Scientist: The target is the cytotoxic translational repressor of a toxin-antitoxin stability system from Pseudomonadota.

Target sequence: MDRPVAGGIRITRVRTTKRFEKDYKKLPDVIKDQVDICLRLLLDDPMPGRLRFEKLNGYRNPNIYSIHVTRNHSHKLTLEIEDNVATLRRVGTHKTIDRSP

Starting nanobody, numbered sequentially along the chain: EVQLQASGGGFVQPGGSLRLSCAASGATFSIRLMGWFRQAPGKEREFVSAISLTSGNTHYYADSVKGRFTISRDNSKNTVYLQMNSLRAEDTATYYCAWHAFDPGGDLEIYWGQGTQVTVSS

Computed backbone of the complex, before any changes:
Amino acid sequence: MDRPVAGGIRITRVRTTKRFEKDYKKLPDVIKDQVDICLRLLLDDPMPGRLRFEKLNGYRNPNIYSIHVTRNHSHKLTLEIEDNVATLRRVGTHKTIDRSP
Amino acid sequence: EVQLQASGGGFVQPGGSLRLSCAASGATFSIRLMGWFRQAPGKEREFVSAISLTSGNTHYYADSVKGRFTISRDNSKNTVYLQMNSLRAEDTATYYCAWHAFDPGGDLEIYWGQGTQVTVSS
């Protein structure tokens, strides 16, 4: 379990990328809406547990983190963190993201 | 450059209703989310409700207001509403609207307007 404890990682800014926006454009509208809400929740302190924020094992330079976009766990979003800034990487189905985070 | 104006606050007795509105002007393309926050004296600003503007009109409520407040958007754009019913003394606060949008540099910015006062008292 890679979820940070209270007082651990704090995200104060969110940045998007061309790769993330390309993934986002392909999403069904209802999933896009859920992504947008999740991006707001990333900024909460503490971050809500529903996001299931975790560090992905096996990834370094940079470390890669994930959150669950949907309550049924069908979609995930990945990001990198530096200096409390979250840079968005990928979003898509659980299978797609686990294969290529 | 984005300017937000919240309005519709006032004094109301417990059990009453108020309808807040928030209009935005300026560079408003790329807005992903509009939401309402509130701050009571001596407390931190807290989330109330949000509505996605990307496509589906999806909305979200804090537990403390669920079932009593309804967020909505006029399809004509850039204005959201918060219908507040069954108001209680603990709803007394300054209410702020906030817009979340990625700027051209890729940063998610939060734009805050001036608040509107809601006072619920006998």
């Amino acid at each position: 379990m890679d979820r940070p404890v209270a007082g651990g990682i704090r995200i104060t800014r969110v940045r998007t990328t061309k790769r993330f926006e390309k993934d986002y454009k392909k999403l069904p509208d209802v999933i896009k809406d859920q992504v947008d809400i999740c991006l707001r929740l990333l900024l909460d302190d503490p971050m809500p547990g529903r996001l299931r924020f975790e560090k992905l094992n096996g990834y370094r330079n940079p470390n890669i983190y994930s959150i669950h976009v949907t309550r049924n766990h069908s979609h995930k979003l990945t990001l990198e963190i530096e200096d409390n800034v979250a840079t968005l990487r990928r979003v898509g189905t659980h299978k797609t993201i686990d294969r290529s985070p | 450059e984005v300017q937000l104006q919240a309005s519709g606050g006032g004094f109301v007795q417990p059990g009453g209703s108020l309808r807040l509105s928030c209009a935005a002007s300026g560079a408003t393309f790329s807005i992903r989310l509009m939401g309402w926050f509130r701050q009571a004296p001596g407390k931190e600003r807290e989330f109330v409700s949000a509505i996605s503007l990307t496509s589906g009109n999806t909305h979200y409520y804090a537990d403390s207001v669920k079932g009593r407040f309804t967020i909505s958007r006029d399809n004509s754009k850039n204005t959201v509403y918060l219908q507040m019913n069954s108001l209680r003394a603990e709803d007394t606060a300054t209410y702020y609207c906030a817009w979340h949008a990625f700027d051209p540099g890729g940063d998610l910015e939060i734009y805050w307007g001036q608040g509107t006062q809601v006072t619920v008292s006998s």

Colleague: All structures and effects of sequence changes here are inferred from computational predictions, not measured.

Scientist: The first mutant is S52E/F102E. Binder S52 hydrogen-bonds to target D33, and binder F102 rests on target V14, T16 and L39. Is binding gained or reduced?

Colleague: Greatly reduced, in the prediction, so the starting sequence remains the working design. No reliable pose emerges. One glutamate may repel target D33 while the other replaces a hydrophobic contact with a charge.

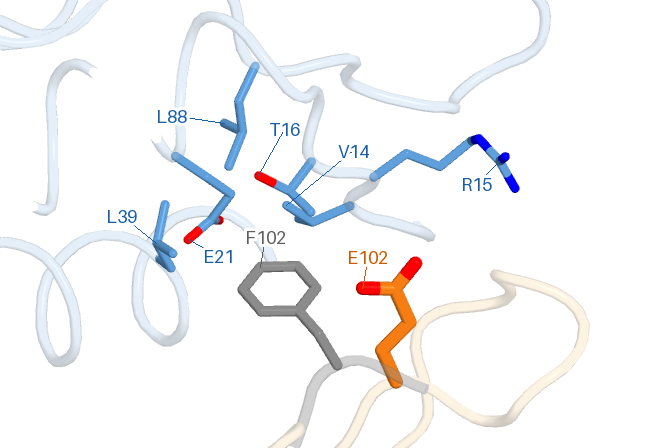
F102E is overlaid on the earlier pose near target V14, T16 and L39, with the old side chain gray, the new one orange and target residues blue. Throughout, dashed lines are the polar contacts of just the one model drawn; only those that persist from model to model count as bonds in the text.

Scientist: In CDR2, binder S55 hydrogen-bonds to target D33, which binder G56 only grazes. Would S55A/G56D be worth keeping?

Colleague: No, predicted binding declines. Neither new residue holds a contact, the pose shifts, and binder R32 trades its salt bridge with target E21 for one with D33. Losing the hydroxyl or adding an acid near an acidic surface could be responsible.

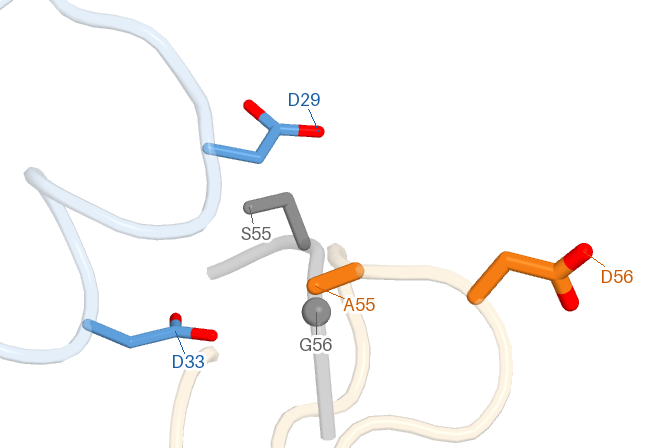
S55A/G56D is shown beside target D29 and D33.

Scientist: Binder R32 forms salt bridges with target E21 and D36 and leans on Y24. R32L/F102L replaces it and the ring lying against target V14 and L39. Would dropping this mutant mean missing a better binder?

Colleague: No, drop it; computed binding falls sharply. The nanobody has no dependable placement. Leucine cannot form salt bridges, a likely cost, though losing the ring may matter too.

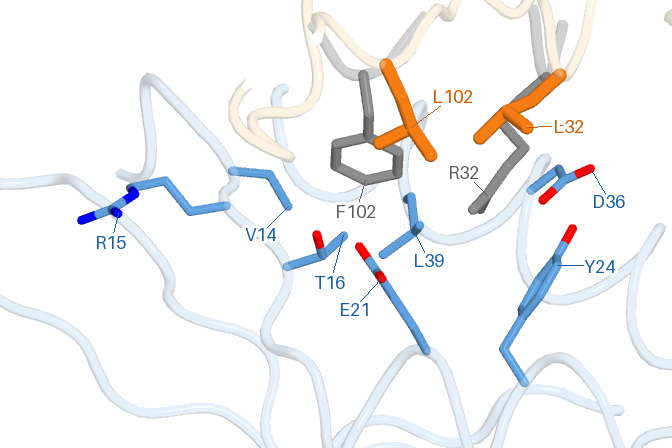
R32L/F102L is shown with target V14, E21, Y24, D36 and L39.

Scientist: S55T/G56D returns to the two binder positions beside target D33. Before I put it on the order sheet, does it hurt binding?

Colleague: Yes, binding is expected to suffer. Binder T55 touches target D29 instead of bonding to D33, and the shifted pose separates binder R32 from target E21. A hydroxyl at 55 doesn't rescue G56D, which makes that shared substitution a suspect, although it never appears alone.

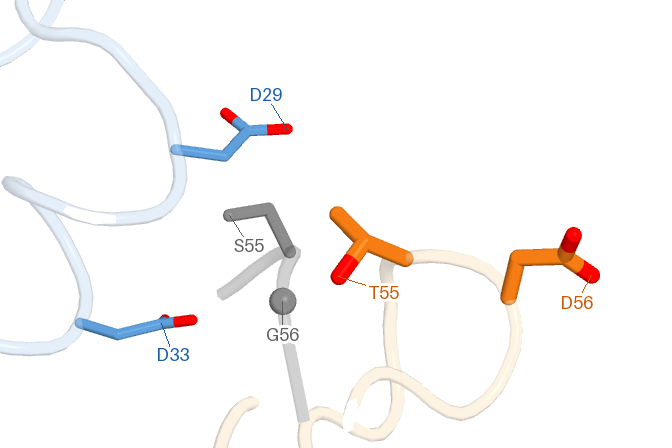
S55T/G56D appears next to target D29 and D33.

Scientist: Binder T54 just brushes target Y24, D33 and D36, while binder F102 covers target V14, T16 and L39. Give me a call on T54D/F102E: keep, cut, or indifferent?

Colleague: Cut; modelled binding is far worse, without a trustworthy pose. Glutamate again replaces a ring on a largely hydrophobic patch, and the aspartate may be repelled by target D33 and D36.

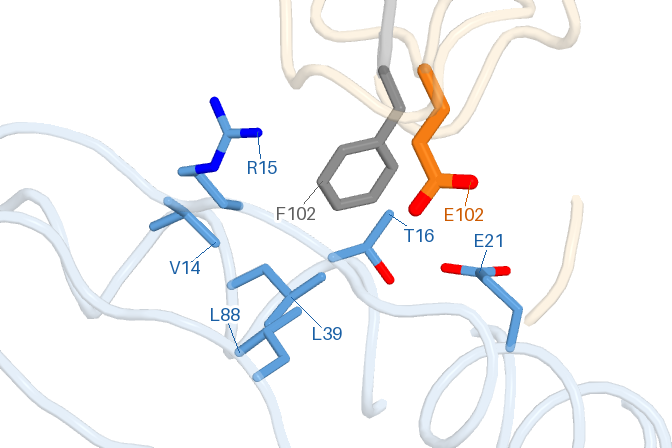
F102E is superimposed on the earlier pose among target V14, T16, L39 and L88.

Scientist: Binder T58 hydrogen-bonds to target D33, and binder R32 bridges target E21 and D36. Does R32H/T58R leave binding intact?

Colleague: No, it severely impairs predicted binding. The pose is too uncertain to read contacts from. Histidine, shorter and mostly neutral, probably cannot span both acids, and arginine at 58 might crowd the target helix.

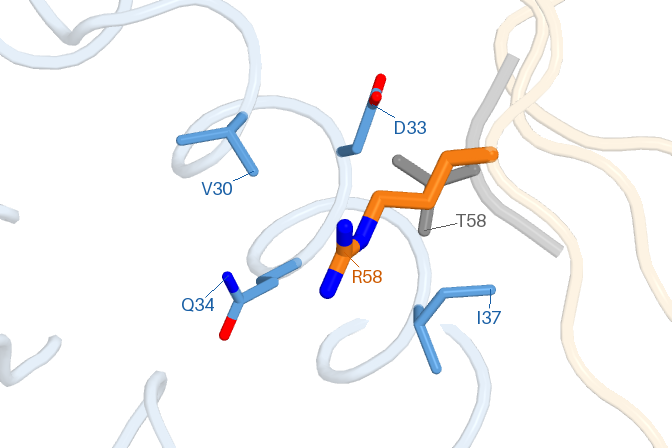
T58R is shown with target V30, D33, Q34 and I37.

Scientist: In CDR3, binder L108 pairs its backbone with target V14, and both L108 and F102 press against that valine. Is binding gained or reduced with F102N/L108Y?

Colleague: Reduced, according to the prediction. The pose moves, binder N102 has no lasting contact, and binder Y108 leaves target V14 to touch Y24 and L39 and hydrogen-bond to D36. These contacts apparently don't compensate for the lost grip on the target strand.

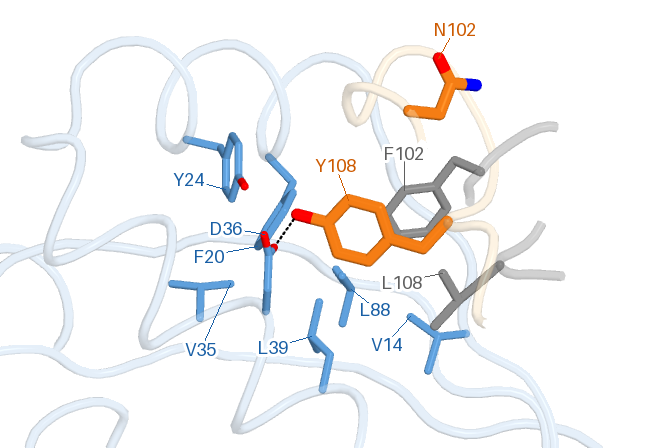
F102N/L108Y is shown among target V14, Y24, D36 and L39.

Scientist: Binder T54 hardly reaches target Y24, D33 and D36, and binder D107 forms salt bridges with target R13 and R15. If T54R/D107E were adopted, would it be worth keeping?

Colleague: Yes, predicted binding improves, and this becomes the working design. Binder R54 forms salt bridges with target D33 and D36, hydrogen-bonds to Y24, and lies against target D29 and K32. Binder E107 retains both salt bridges. The long, positive arginine suits this acidic helix and is the likelier contributor, but the pair isn't separated.

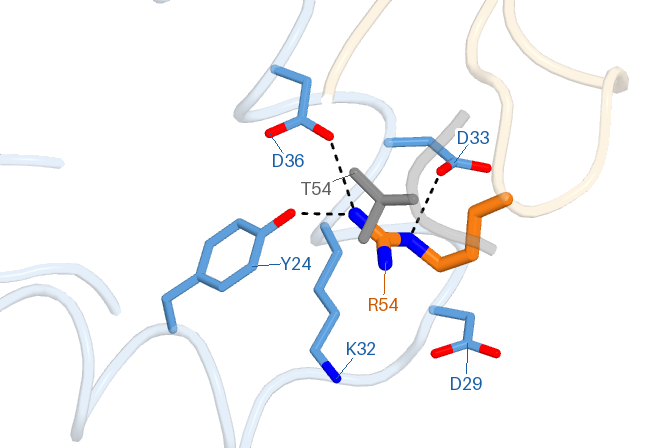
T54R is shown with target Y24, D29, K32, D33 and D36.

Scientist: S52D/E107R changes the serine bonded to target D33 and the glutamate paired with target R13 and R15. If I drop it from the panel, do I miss a better binder?

Colleague: No, expected binding declines steeply, and no credible pose remains. Each substitution puts like charges face to face, so repulsion is plausible at both sites.

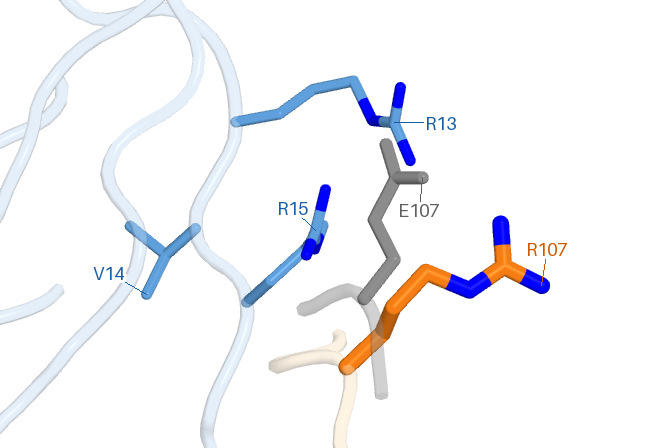
E107R is shown beside target R13, V14 and R15.

Scientist: Binder F29 has no stable target contact, and binder T58 now sits against target D33 and I37 without its hydrogen bond. Before I order F29S/T58V, does it hurt binding?

Colleague: No, it is predicted to help, and both substitutions join the working design. Binder V58 touches target Q34 as well as D33 and I37, while binder S29 makes no steady contact. Binder S52 loses its hydrogen bond to target D33. A nonpolar valine may fit the helix better than a threonine whose hydroxyl isn't bonding to it.

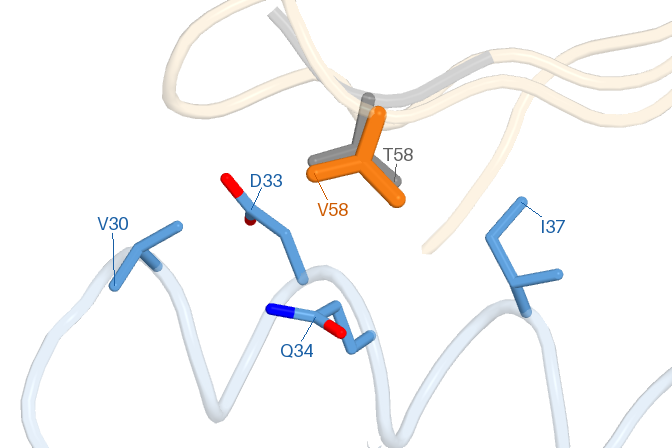
T58V appears alongside target V30, D33, Q34 and I37.

Scientist: Binder S55 hydrogen-bonds to target D33, and binder H100 lies against target R40. Your call on S55D/H100E: keep, cut, or indifferent?

Colleague: Keep; computed binding improves, so the working design takes both. Binder E100 forms a salt bridge with target R40. Binder D55 makes a backbone hydrogen bond to target D33 but brings two negative charges close together. The new salt bridge may outweigh that repulsion.

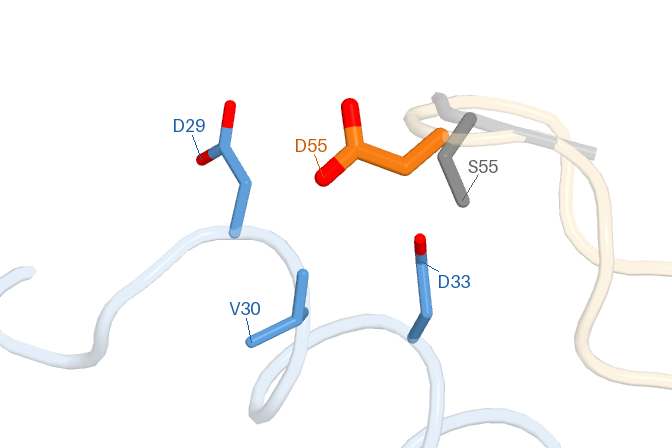
S55D is shown near target D29, V30 and D33.

Scientist: Neither G56 nor E109 of the binder consistently touches the target. Does G56P/E109I leave binding intact?

Colleague: No, it impairs modelled binding. The new residues don't engage the target either. Binder S52 regains its bond to target D33, and binder V58 loses target Q34. These small changes don't clearly explain the decline; proline might restrict the loop.

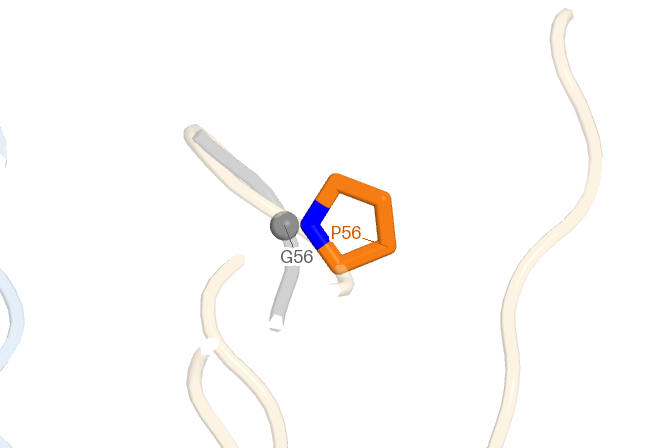
G56P is shown with no target residue close enough to draw.

Scientist: Binder L33 nestles against target D36, I37 and R40, and binder L108 pairs with target V14. Is binding gained or reduced with L33F/L108Y?

Colleague: Predicted binding is much reduced, and the complex has no well-defined pose. Either aromatic ring may be too bulky for a space that accommodates leucine.

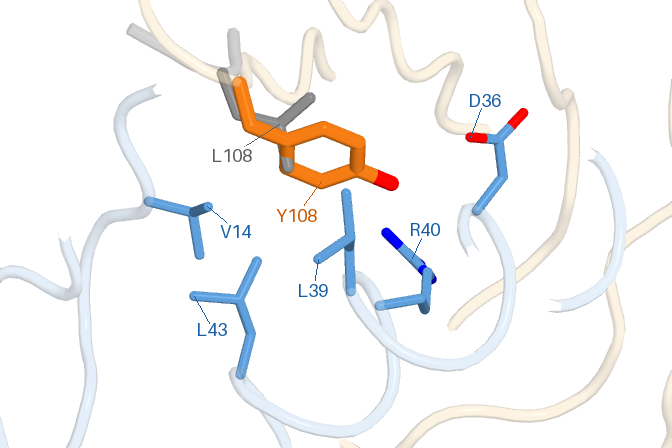
L108Y is shown with target V14, D36, L39, R40 and L43.

Scientist: Binder V58 touches target D33, Q34 and I37, and binder E100 pairs with target R40. Would V58T/E100H, which restores the starting residues, be worth keeping?

Colleague: No, computed binding drops a long way. Binder T58 holds no contact, and binder H100 touches target R40 without a salt bridge, hydrogen-bonding to D36 instead. The pose shifts and binder R32 loses both salt bridges, suggesting that V58, E100 or both help position the wider interface.

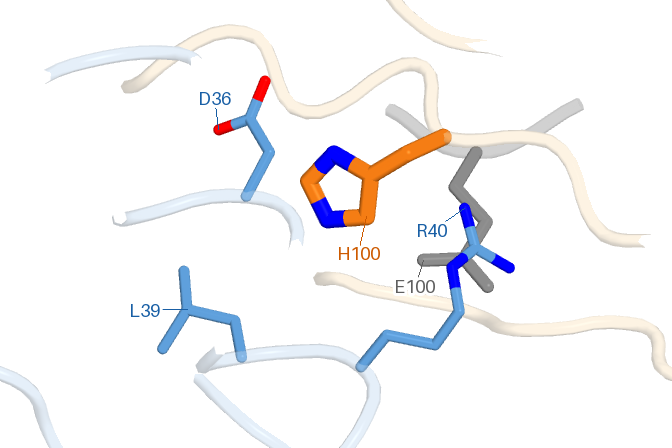
E100H is shown beside target D36, L39 and R40.

Scientist: R32K/A50K replaces the arginine bridging target E21 and D36 and an alanine that skims target I37. Would leaving it out mean missing a better binder?

Colleague: No, binding is predicted to be far weaker, with no reliable placement. Lysine keeps the charge at binder position 32 but may lack the hydrogen-bonding geometry to hold both acids. At 50, it could force a charge against the hydrophobic target I37.

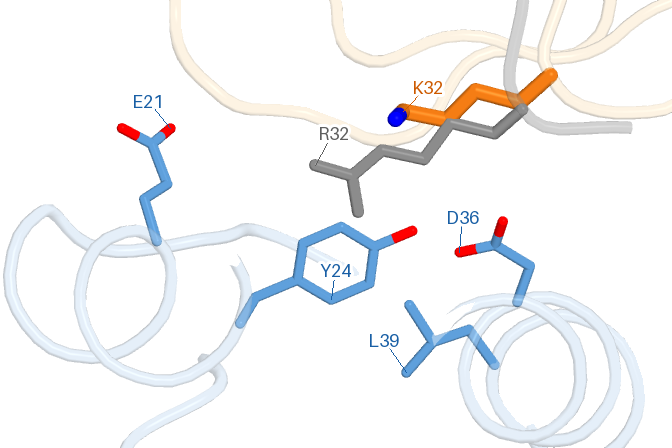
R32K appears among target E21, Y24, D36 and L39.

Scientist: Binder L33 contacts target D36, I37 and R40, and binder F102 covers target V14, R15, T16 and L39. Before L33F/F102Y goes on the order sheet, does it hurt binding?

Colleague: Yes, expected binding suffers badly, and the pose is unresolved. Both mutants containing L33F fare this way, which hints at crowding, though burying tyrosine's hydroxyl could also be costly.

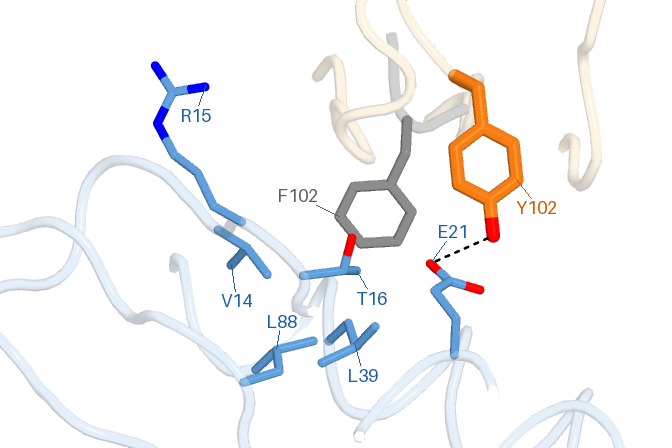
F102Y is shown with target V14, R15, T16, L39 and L88.

Scientist: Binder S52 rests against target D33, and binder I110 only glances off target R40. Is S52G/I110T a keep, a cut, or indifferent?

Colleague: Keep; modelled binding improves, and both enter the working design. The new residues scarcely touch the target, but binder R54 adds a backbone hydrogen bond to target D33, and binder Y60 and E100 settle against target R50 and R40, respectively. Smaller residues may let the nanobody sit closer.

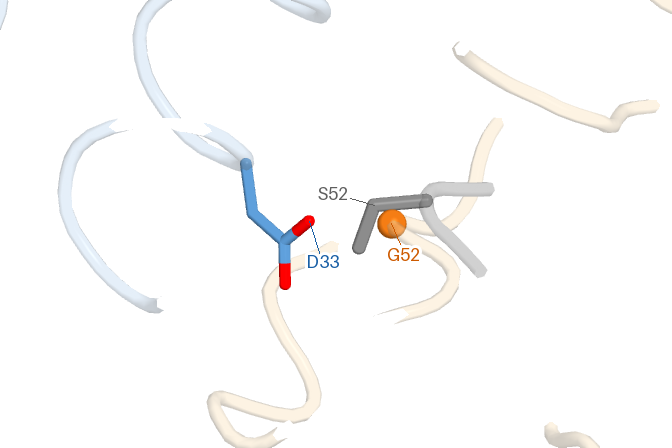
S52G is shown next to target D33.

Scientist: Binder G106 makes a backbone-to-backbone hydrogen bond with target T16, and binder L33 still meets target D36, I37 and R40. Does L33I/G106W leave binding intact?

Colleague: No, it greatly impairs predicted binding. Binder I33 keeps the same partners, but binder W106 loses the backbone bond, and binder R32 lets go of target E21 and Y24. Tryptophan probably disrupts a close approach that glycine allows, though a contribution from isoleucine can't be excluded.

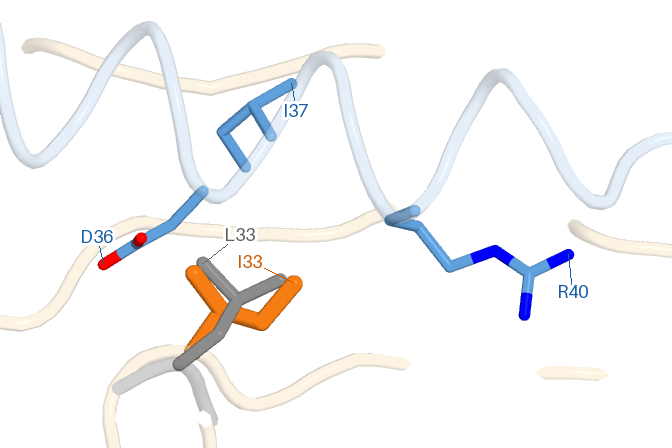
L33I is shown against target D36, I37 and R40.

Scientist: Which design comes out best overall?

Colleague: The working design carrying F29S/S52G/T54R/S55D/T58V/H100E/D107E/I110T. It is predicted to bind far better than the start, with a confidently modelled interface.

Final sequence: EVQLQASGGGFVQPGGSLRLSCAASGATSSIRLMGWFRQAPGKEREFVSAIGLRDGNVHYYADSVKGRFTISRDNSKNTVYLQMNSLRAEDTATYYCAWEAFDPGGELETYWGQGTQVTVSS

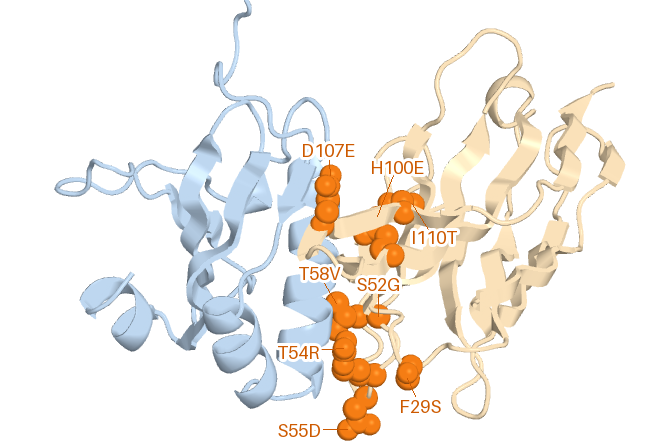
The whole final complex shows the target in pale blue and the binder in pale orange, with side chains that differ from the start as orange spheres.

Scientist: What does this target want from a binder?

Colleague: The predictions favor matching charges patch by patch. Binder R32 and R54 reach the acidic cluster of target E21, D33 and D36. Binder E100 meets target R40, and an acid at binder position 107 meets target R13 and R15.

They also favor closely fitted hydrophobic side chains. Binder L33 and V58, with framework F37, F47 and Y60, cover the target helix around I37 and R40, while binder F102 lies on target V14, L39 and L88. Binder G105, G106 and L108 make backbone hydrogen bonds along target V14 to T16, and a small, uncharged residue appears to suit binder position 52.

The predictions disfavor mutants that replace binder R32 or F102, put aromatic bulk at 33, 106 or 108, introduce an acid at 52 or a positive charge at 107, or exchange G56 for aspartate or proline. Because every substitution comes with a partner, these preferences at individual positions remain inferences.